Target: type II toxin-antitoxin system RelE/ParE family toxin, from Roseobacter sp. AzwK-3b.

Target sequence, numbered sequentially from the first residue shown: MSKTWRLTEKAEQSLYEIALWTFETFGPRQADAYEQDILVKLDDIASSIAHSQSCSILLGSDISEDVRFGRVGAHYLIYVELADSFVLLDVLHQSVDLPRRLAHVLGKTHI

Starting nanobody, numbered the same way rather than by an antibody scheme: QVQLVESGGGSVQAGGSLRLSCAASGYTSSIFAMGWFRQAPGKEREGVAALSTDRSMTYYADSVKGRFTVSLDNAKNTVYLQMNSLKPEDTALYYCAAFAYDSDDGSGNSPKRYWGQGTQVTVSA

This is the structural model for those sequences.
């Protein structure tokens, strides 16, 4: 039984920016392959077979266990899991300060 | 914030080899990809080769595949371009590029591009 999923406006913009940069830097074949990798990971999440972790492991116990992250290539997919769906909140490159960027994505201020 | 210093350009006869180096300094921990671009007179700048710092993504222009190799020394934040079997059409000004997220930017996925000043490669027939 697969969950449905949708994108926030921020997640959609992030995917567009990733695709554009990958195309301009690594060419169209790498951009297409990377997009397929992301789509496969989203399907794995929807089918409950993807490995993922709660964002609370990075930000502490005041974050819901339903706010999760999973890795694809050089990026983290940040999503909230609901009963019969999930919502992709953002996509973050692995080189960023992940706890700081997660706090920003989730509307929390740390330090 | 990031400075790039290129070296290794020069003149060589067709069939020869050169190795370009580009060392990054400054705020290098946010660099996630480095690469090489070139521009011949009267032509647009074109990508030659690029490599992500985790080495999961690599690019070569079709015109250089099998002849050029891009590599990275993460400990030195230095990208290399080994150019073998050089042809006159490889003559160009070669630019190093680095791609990094600027913490000031707030975008998350719109990386900043840093450019070197370029090093000339001239291949004579």
């Amino acid at each position: 039984m697969s969950k449905t999923w949708r994108l926030t406006e921020k997640a959609e913009q992030s995917l567009y920016e990733i695709a554009l940069w990958t195309f301009e830097t690594f060419g169209p074949r790498q951009a297409d392959a990377y997009e397929q990798d992301i789509l496969v990971k989203l399907d794995d999440i929807a089918s409950s077979i993807a490995h993922s972790q709660s964002c609370s492991i990075l930000l502490g116990s005041d974050i819901s266990e339903d706010v999760r992250f999973g890795r694809v290539g050089a990026h983290y997919l940040i999503y909230v899991e609901l009963a019969d769906s999930f919502v992709l909140l953002d996509v973050l490159h692995q080189s960023v300060d992940l706890p700081r960027r997660l706090a920003h994505v989730l509307g929390k201020t740390h330090i | 914030q990031v400075q790039l210093v290129e070296s290794g350009g020069g003149s060589v006869q067709a069939g020869g080899s050169l190795r370009l180096s580009c060392a990054a300094s400054g705020y290098t921990s946010s660099i996630f990809a480095m690469g090489w671009f070139r521009q011949a007179p009267g032509k647009e700048r074109e990508g030659v080769a690029a490599l992500s710092t985790d080495r999961s993504m690599t690019y070569y222009a079709d015109s250089v595949k099998g002849r050029f190799t891009v590599s990275l020394d993460n400990a030195k934040n230095t990208v290399y371009l080994q150019m073998n079997s050089l042809k006159p059409e490889d003559t160009a000004l070669y630019y190093c590029a680095a791609f990094a997220y600027d913490s000031d930017d707030g975008s998350g996925n719109s990386p900043k591009r840093y450019w070197g000043q370029g090093t000339q490669v001239t291949v004579s027939a």

Every structure below, and every gain, loss or absence of effect, is a computational estimate, not a measurement.

## Step 1: p.Ser103Tyr

The starting design is the incumbent, and this replacement in its CDR3 is predicted to be deleterious, so the incumbent stays. Binder Ser103 has no steady contact with the target beforehand. The tyrosine version has no reliably modelled position, so its contacts cannot be read. One plausible reason is size: a large aromatic ring has to find room where a small side chain was making no demands.

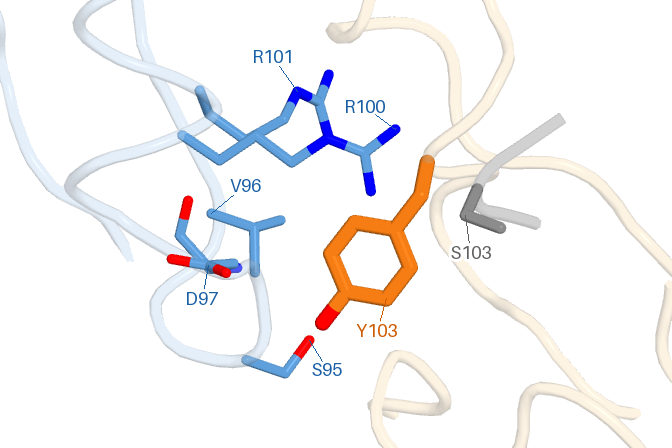
Close-up of p.Ser103Tyr, with the old side chain in gray, the new one in orange and target residues, including Ser95, Val96, Arg100 and Arg101, in blue. Each close-up shows one of several predicted models, with close polar atoms joined by dashes; the text follows the consensus of the predictions, so the two can differ.

## Step 2: p.Met57His

Predicted affinity decreases with this CDR2 replacement, and the incumbent is kept. In the incumbent, binder Met57 lies against target Thr22, Phe26 and Tyr34. The model does not place the histidine dependably, so no substitute contacts can be claimed. Histidine is more polar than methionine, which may make it a poorer partner for the aromatic rings of Phe26 and Tyr34.

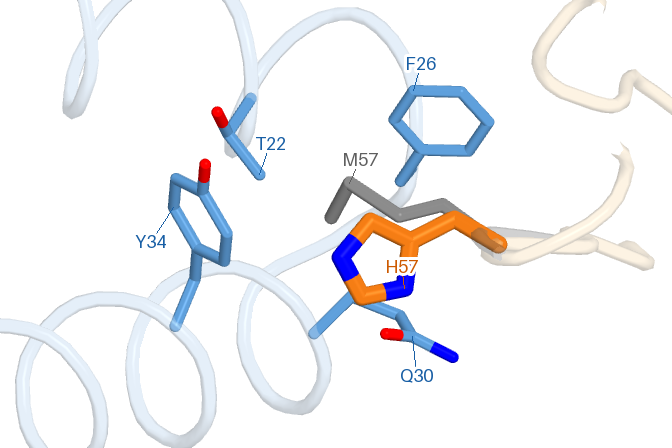
Close-up of p.Met57His laid onto the earlier design's pose, with target Thr22, Phe26, Gln30 and Tyr34.

## Step 3: p.Thr58Tyr

This CDR2 replacement is predicted to be neutral, and the incumbent remains in place. Binder Thr58 starts with a hydrogen bond from its backbone to target Gln30. With tyrosine that bond is gone, leaving only slight contact with Phe26 and Gln30, and the neighboring binder Met57 loses its packing on Tyr34. These losses would suggest a weaker design, so the contacts do not explain the unchanged prediction.

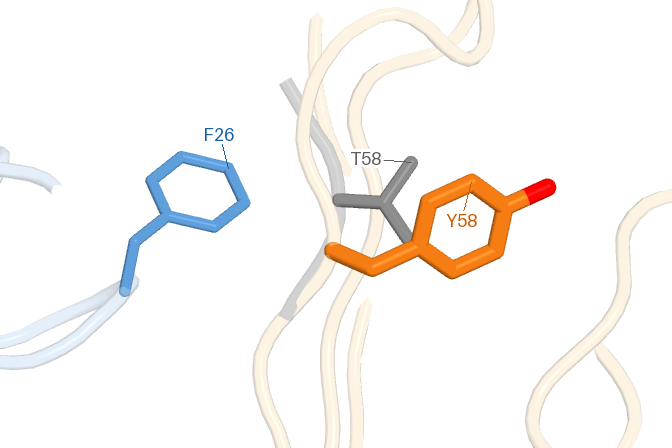
Close-up of p.Thr58Tyr, with target Phe26.

## Step 4: p.Tyr59Pro

The replacement is predicted to be damaging, so binder Tyr59 stays. This CDR2 residue rests on target Phe26 and Gly27 in the incumbent. No trustworthy placement emerges for the proline. Proline has no aromatic ring to set against Phe26, and losing that partner is a likely part of the cost.

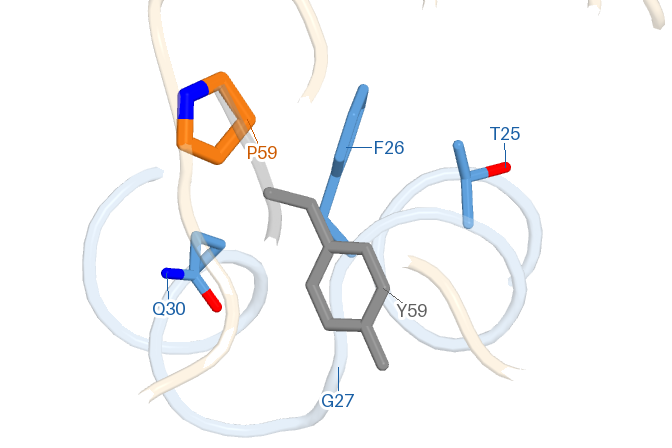
Close-up of p.Tyr59Pro, with target Thr25, Phe26, Gly27 and Gln30.

## Step 5: p.Asn109Leu

Predicted affinity decreases, and the incumbent does not change. Binder Asn109, in CDR3, is well connected: it hydrogen-bonds with target Ser14, packs against Ser14, Glu17 and Ile18, and its side chain reaches the backbone of Val91 with another hydrogen bond. The leucine's position is uncertain in the model. Its side chain cannot form hydrogen bonds at all, which probably matters in such a polar setting.

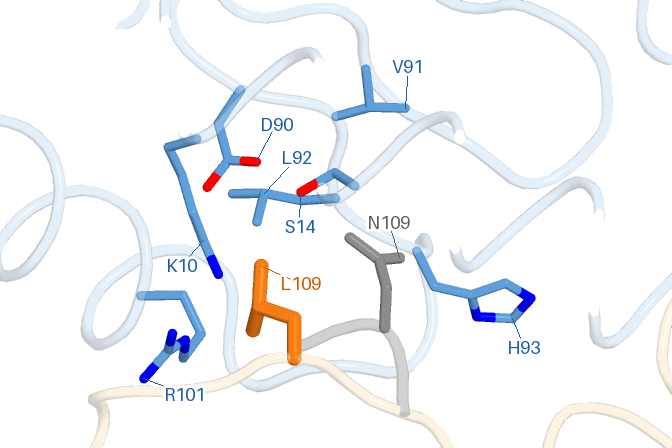
Close-up of p.Asn109Leu, with target residues including Lys10, Ser14, Val91 and Arg101.

## Step 6: p.Asn109His

Here too the replacement is predicted to be deleterious, and binder Asn109 is retained. The contacts at stake are the same: hydrogen bonds to target Ser14 and the Val91 backbone, plus packing on Ser14, Glu17 and Ile18. The histidine cannot be located with confidence. Because histidine can still hydrogen-bond, its larger size is a more likely problem than a lack of polarity.

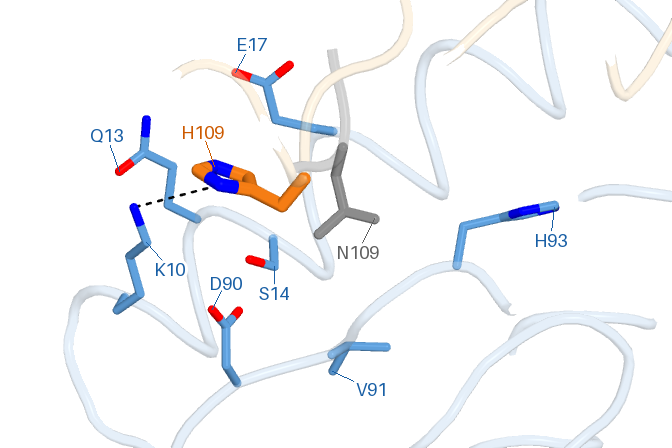
Close-up of p.Asn109His, with target residues including Lys10, Gln13, Ser14, Glu17 and Val91.

## Step 7: p.Met57Leu

This return to CDR2 is predicted to be damaging, leaving the incumbent as it was. Binder Met57 again gives up a place against target Thr22, Phe26 and Tyr34, and the leucine has no dependable modelled position. Leucine is nonpolar too, so greasiness alone does not seem to be enough. The longer, unbranched methionine may simply fit this surface better.

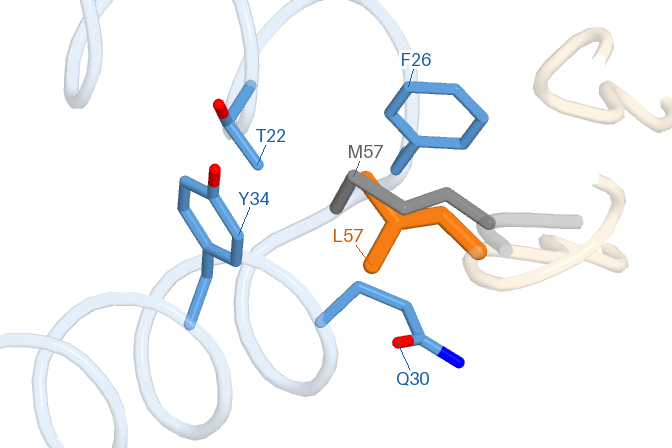
Close-up of p.Met57Leu, with target Thr22, Phe26, Gln30 and Tyr34.

## Step 8: p.Ala50Ser

The replacement is predicted to be beneficial, and the design carrying Ser50 becomes the incumbent. Binder Ala50, in CDR2, packs only on target Phe26. Serine keeps that contact, adds packing on Thr25, and its side chain hydrogen-bonds to the Thr25 backbone. Nearby, binder Met57 gains contact with Gln30 but loses Tyr34. The likely benefit is a small hydroxyl group that adds a polar contact with little extra bulk.

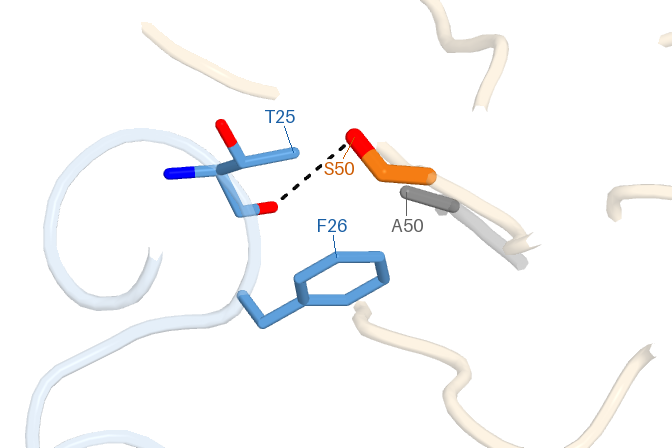
Close-up of p.Ala50Ser, with target Thr25 and Phe26.

## Step 9: p.Met57Leu

Retried beside Ser50, this replacement brings a large decrease in predicted affinity, and binder Met57 is kept. In the current incumbent, Met57 packs on target Phe26 and Gln30. The leucine is once more without a reliable placement. As before, the difference in side-chain shape is a reasonable suspect, but the contacts cannot show why the predicted penalty is now so large.

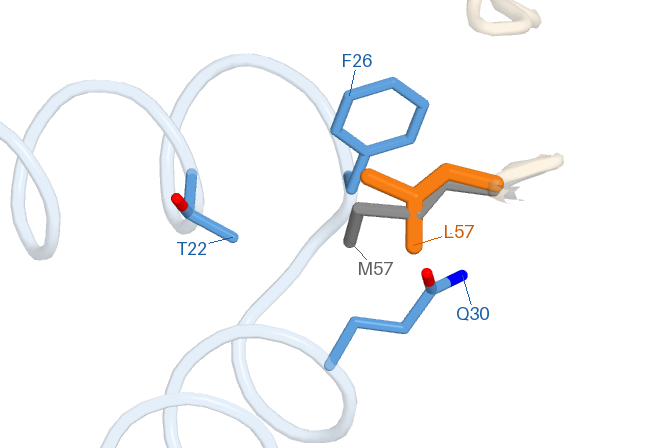
Close-up of p.Met57Leu laid onto the earlier design's pose, with target Thr22, Phe26 and Gln30.

## Step 10: p.Ser50Asn

Swapping the newly adopted serine for asparagine is predicted to be tolerated, with no clear change, so Ser50 remains in the incumbent. Binder Asn50 preserves what Ser50 does: a side-chain hydrogen bond to the backbone of target Thr25, and packing on Thr25 and Phe26. Binder Met57 also picks up Thr22 and Tyr34. Both side chains are polar and can hydrogen-bond, which probably explains why they are interchangeable here.

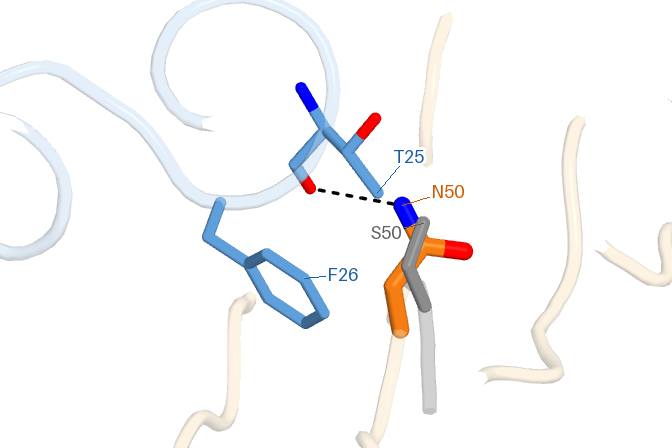
Close-up of p.Ser50Asn, with target Thr25 and Phe26.

## Step 11: p.Gly106Leu

Predicted affinity increases, and Leu106 joins Ser50 in the new incumbent. Binder Gly106, in CDR3, makes only glancing contact with target Lys10 and His104. Leucine packs on Arg100, Arg101 and His104, while its backbone hydrogen-bonds to Arg101. Close by, the backbone of binder Ser107 gains a hydrogen bond to Lys10, and binder Asn109 packs on Ser14. The gain plausibly comes from a nonpolar side chain covering a surface that glycine leaves open.

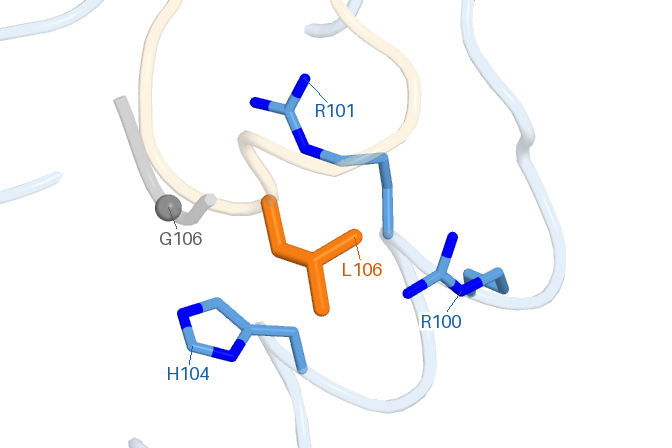
Close-up of p.Gly106Leu, with target Arg100, Arg101 and His104.

## Step 12: p.Asp54Glu

The replacement is predicted to be strongly deleterious, and binder Asp54 stays. This CDR2 residue touches target Gln94 only lightly in the incumbent, and the glutamate's position is not resolved with confidence. The negative charge is the same and the side chain is longer, so length may be at fault. Still, so slight a starting contact does not account for so large a predicted loss.

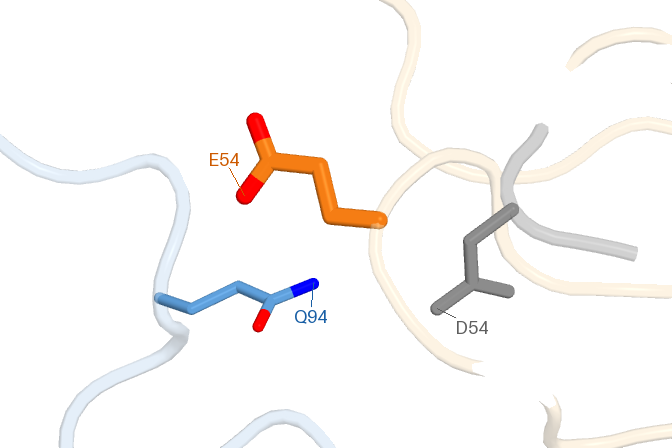
Close-up of p.Asp54Glu, with target Gln94.

## Step 13: p.Asn109Ser

This replacement is predicted to be advantageous, and Ser109 is carried forward with Ser50 and Leu106. Binder Asn109 has hydrogen bonds to target Ser14 and the Val91 backbone, another from its own backbone to Glu17, and packing on Ser14 and Ile18. Serine exchanges all of these for a hydrogen bond to Lys10 and packing on Gln13 and Glu17. That is fewer contacts, not more, so the count does not explain the gain; a compact polar side chain may simply fit better.

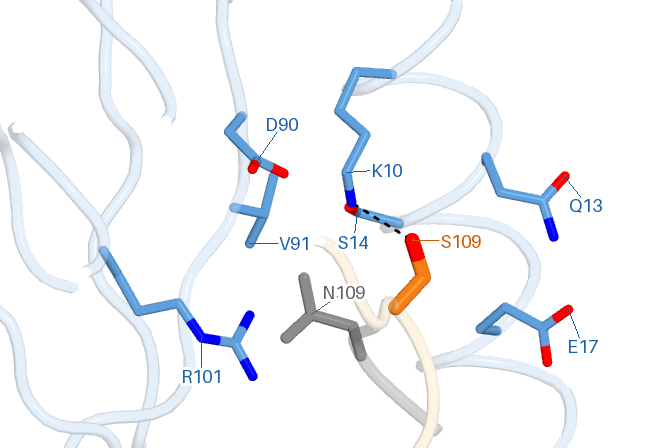
Close-up of p.Asn109Ser, with target residues including Lys10, Gln13, Ser14, Glu17 and Val91.

## Step 14: p.Tyr59Arg

Predicted affinity decreases, and the incumbent keeps Tyr59. Binder Arg59 still packs on target Phe26 and Gly27, just as the tyrosine does, although binder Ser50 loses its packing on Thr25. The arginine brings a positive charge but no new salt bridge to repay it. An aromatic side chain is probably the better match for Phe26.

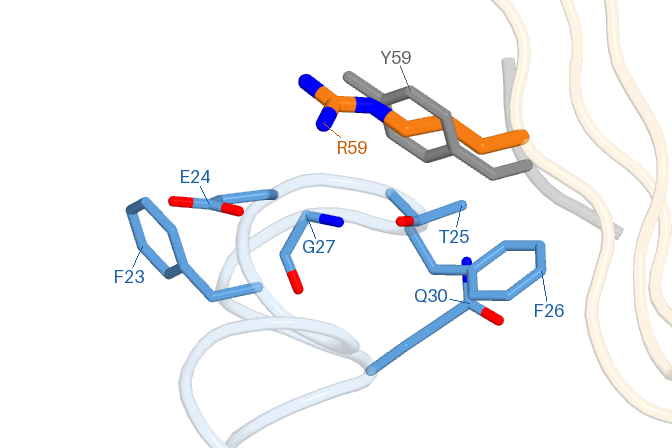
Close-up of p.Tyr59Arg, with target residues including Glu24, Thr25, Phe26, Gly27 and Gln30.

## Step 15: p.Ser52Trp

A large drop in predicted affinity follows this CDR2 replacement, and binder Ser52 is retained. The serine only grazes target Phe26, whereas the tryptophan packs on Trp21, Phe26 and Ala74. On contacts alone it looks like an improvement, so they do not explain the result. The sheer bulk of tryptophan may carry a cost that the contacts do not reveal.

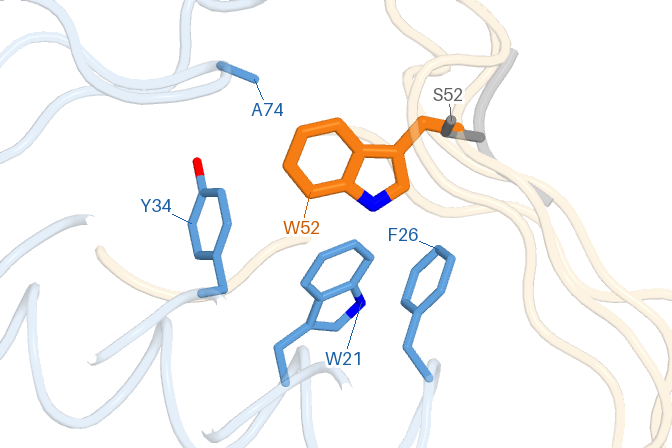
Close-up of p.Ser52Trp, with target Trp21, Phe26, Tyr34 and Ala74.

## Step 16: p.Phe99Lys

The replacement is predicted to be damaging, so binder Phe99 remains. In CDR3, Phe99 packs on target Trp21 and Thr25. Lysine stays against Trp21 and forms a salt bridge with Glu24, but gives up Thr25. Among the neighbors, Tyr101 gains a hydrogen bond to Trp21, Ala33 loses Trp21, and Met57 trades Gln30 for Tyr34. Glu24 already pairs with binder Arg113, so a second positive charge may add too little to offset the lost aromatic ring.

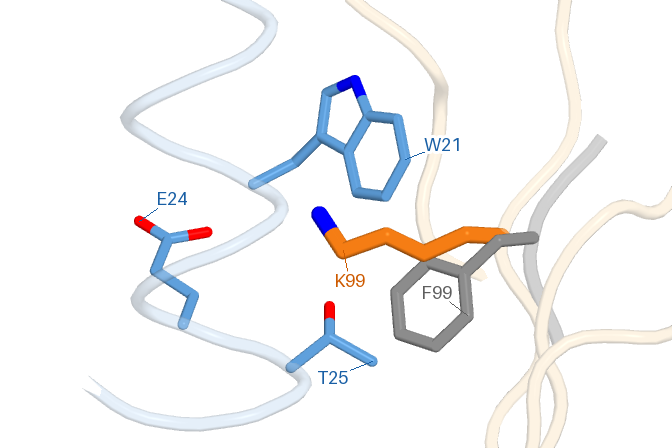
Close-up of p.Phe99Lys, with target Trp21, Glu24 and Thr25.

## Step 17: p.Leu106Ile

This replacement is predicted to be deleterious, and Leu106 holds its place in the incumbent. Binder Ile106 keeps the packing on target Arg100 and His104 and the backbone hydrogen bond to Arg101, but loses the packing on Arg101. The two side chains are equally nonpolar, so the difference probably lies in shape.

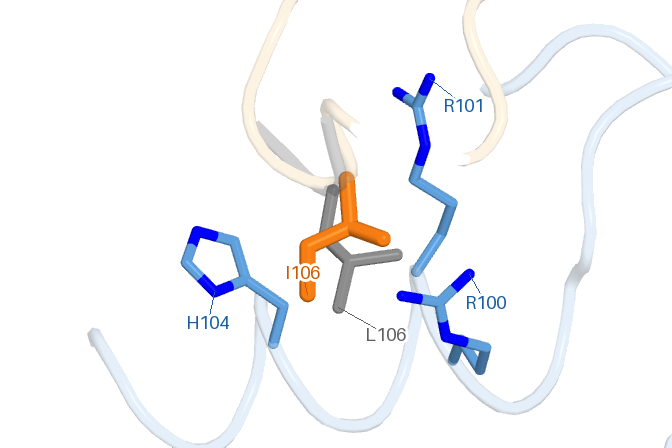
Close-up of p.Leu106Ile, with target Arg100, Arg101 and His104.

## Final design

The best design combines p.Ala50Ser + p.Gly106Leu + p.Asn109Ser, and its predicted affinity is far higher than the starting design's. Its modelled interface carries moderate confidence.

Final nanobody sequence: QVQLVESGGGSVQAGGSLRLSCAASGYTSSIFAMGWFRQAPGKEREGVASLSTDRSMTYYADSVKGRFTVSLDNAKNTVYLQMNSLKPEDTALYYCAAFAYDSDDLSGSSPKRYWGQGTQVTVSA

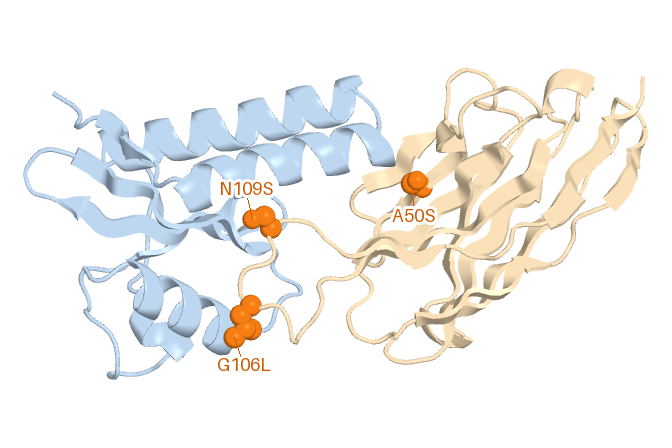
The whole final complex, with the target in pale blue, the binder in pale orange and the side chains that differ from the start as orange spheres.

## What this target wants from a binder

The predictions favor a nonpolar, largely aromatic center around target Trp21 and Phe26. Binder Phe32, Ala33, Phe99 and Pro111 pack on Trp21, while Met57 and Tyr59 cover Phe26. Of these, Phe99, Met57 and Tyr59 were tested, and every replacement that removed them was predicted to be worse, even when leucine took over from methionine or lysine gained a salt bridge.

Position 50 favors a small polar side chain that can reach the Thr25 backbone; serine and asparagine are predicted to do about equally well. Position 106 favors leucine against Arg100, Arg101 and His104, with isoleucine predicted to be a poorer substitute. Position 109 favors serine, near Lys10, Gln13 and Glu17, over asparagine, and asparagine over leucine or histidine.

Binder Arg113 pairs with Glu24 throughout, a sensible match of charges, though no replacement tests it. Position 58 appears more forgiving, since tyrosine is predicted to be neutral there.

The predictions advise against bulk at positions 52 and 103, and against lengthening Asp54, though the reasons there remain unclear. They also warn against judging a replacement by its contacts alone: Trp52 gains contacts and is predicted to do far worse, while Ser109 makes fewer and is predicted to do better.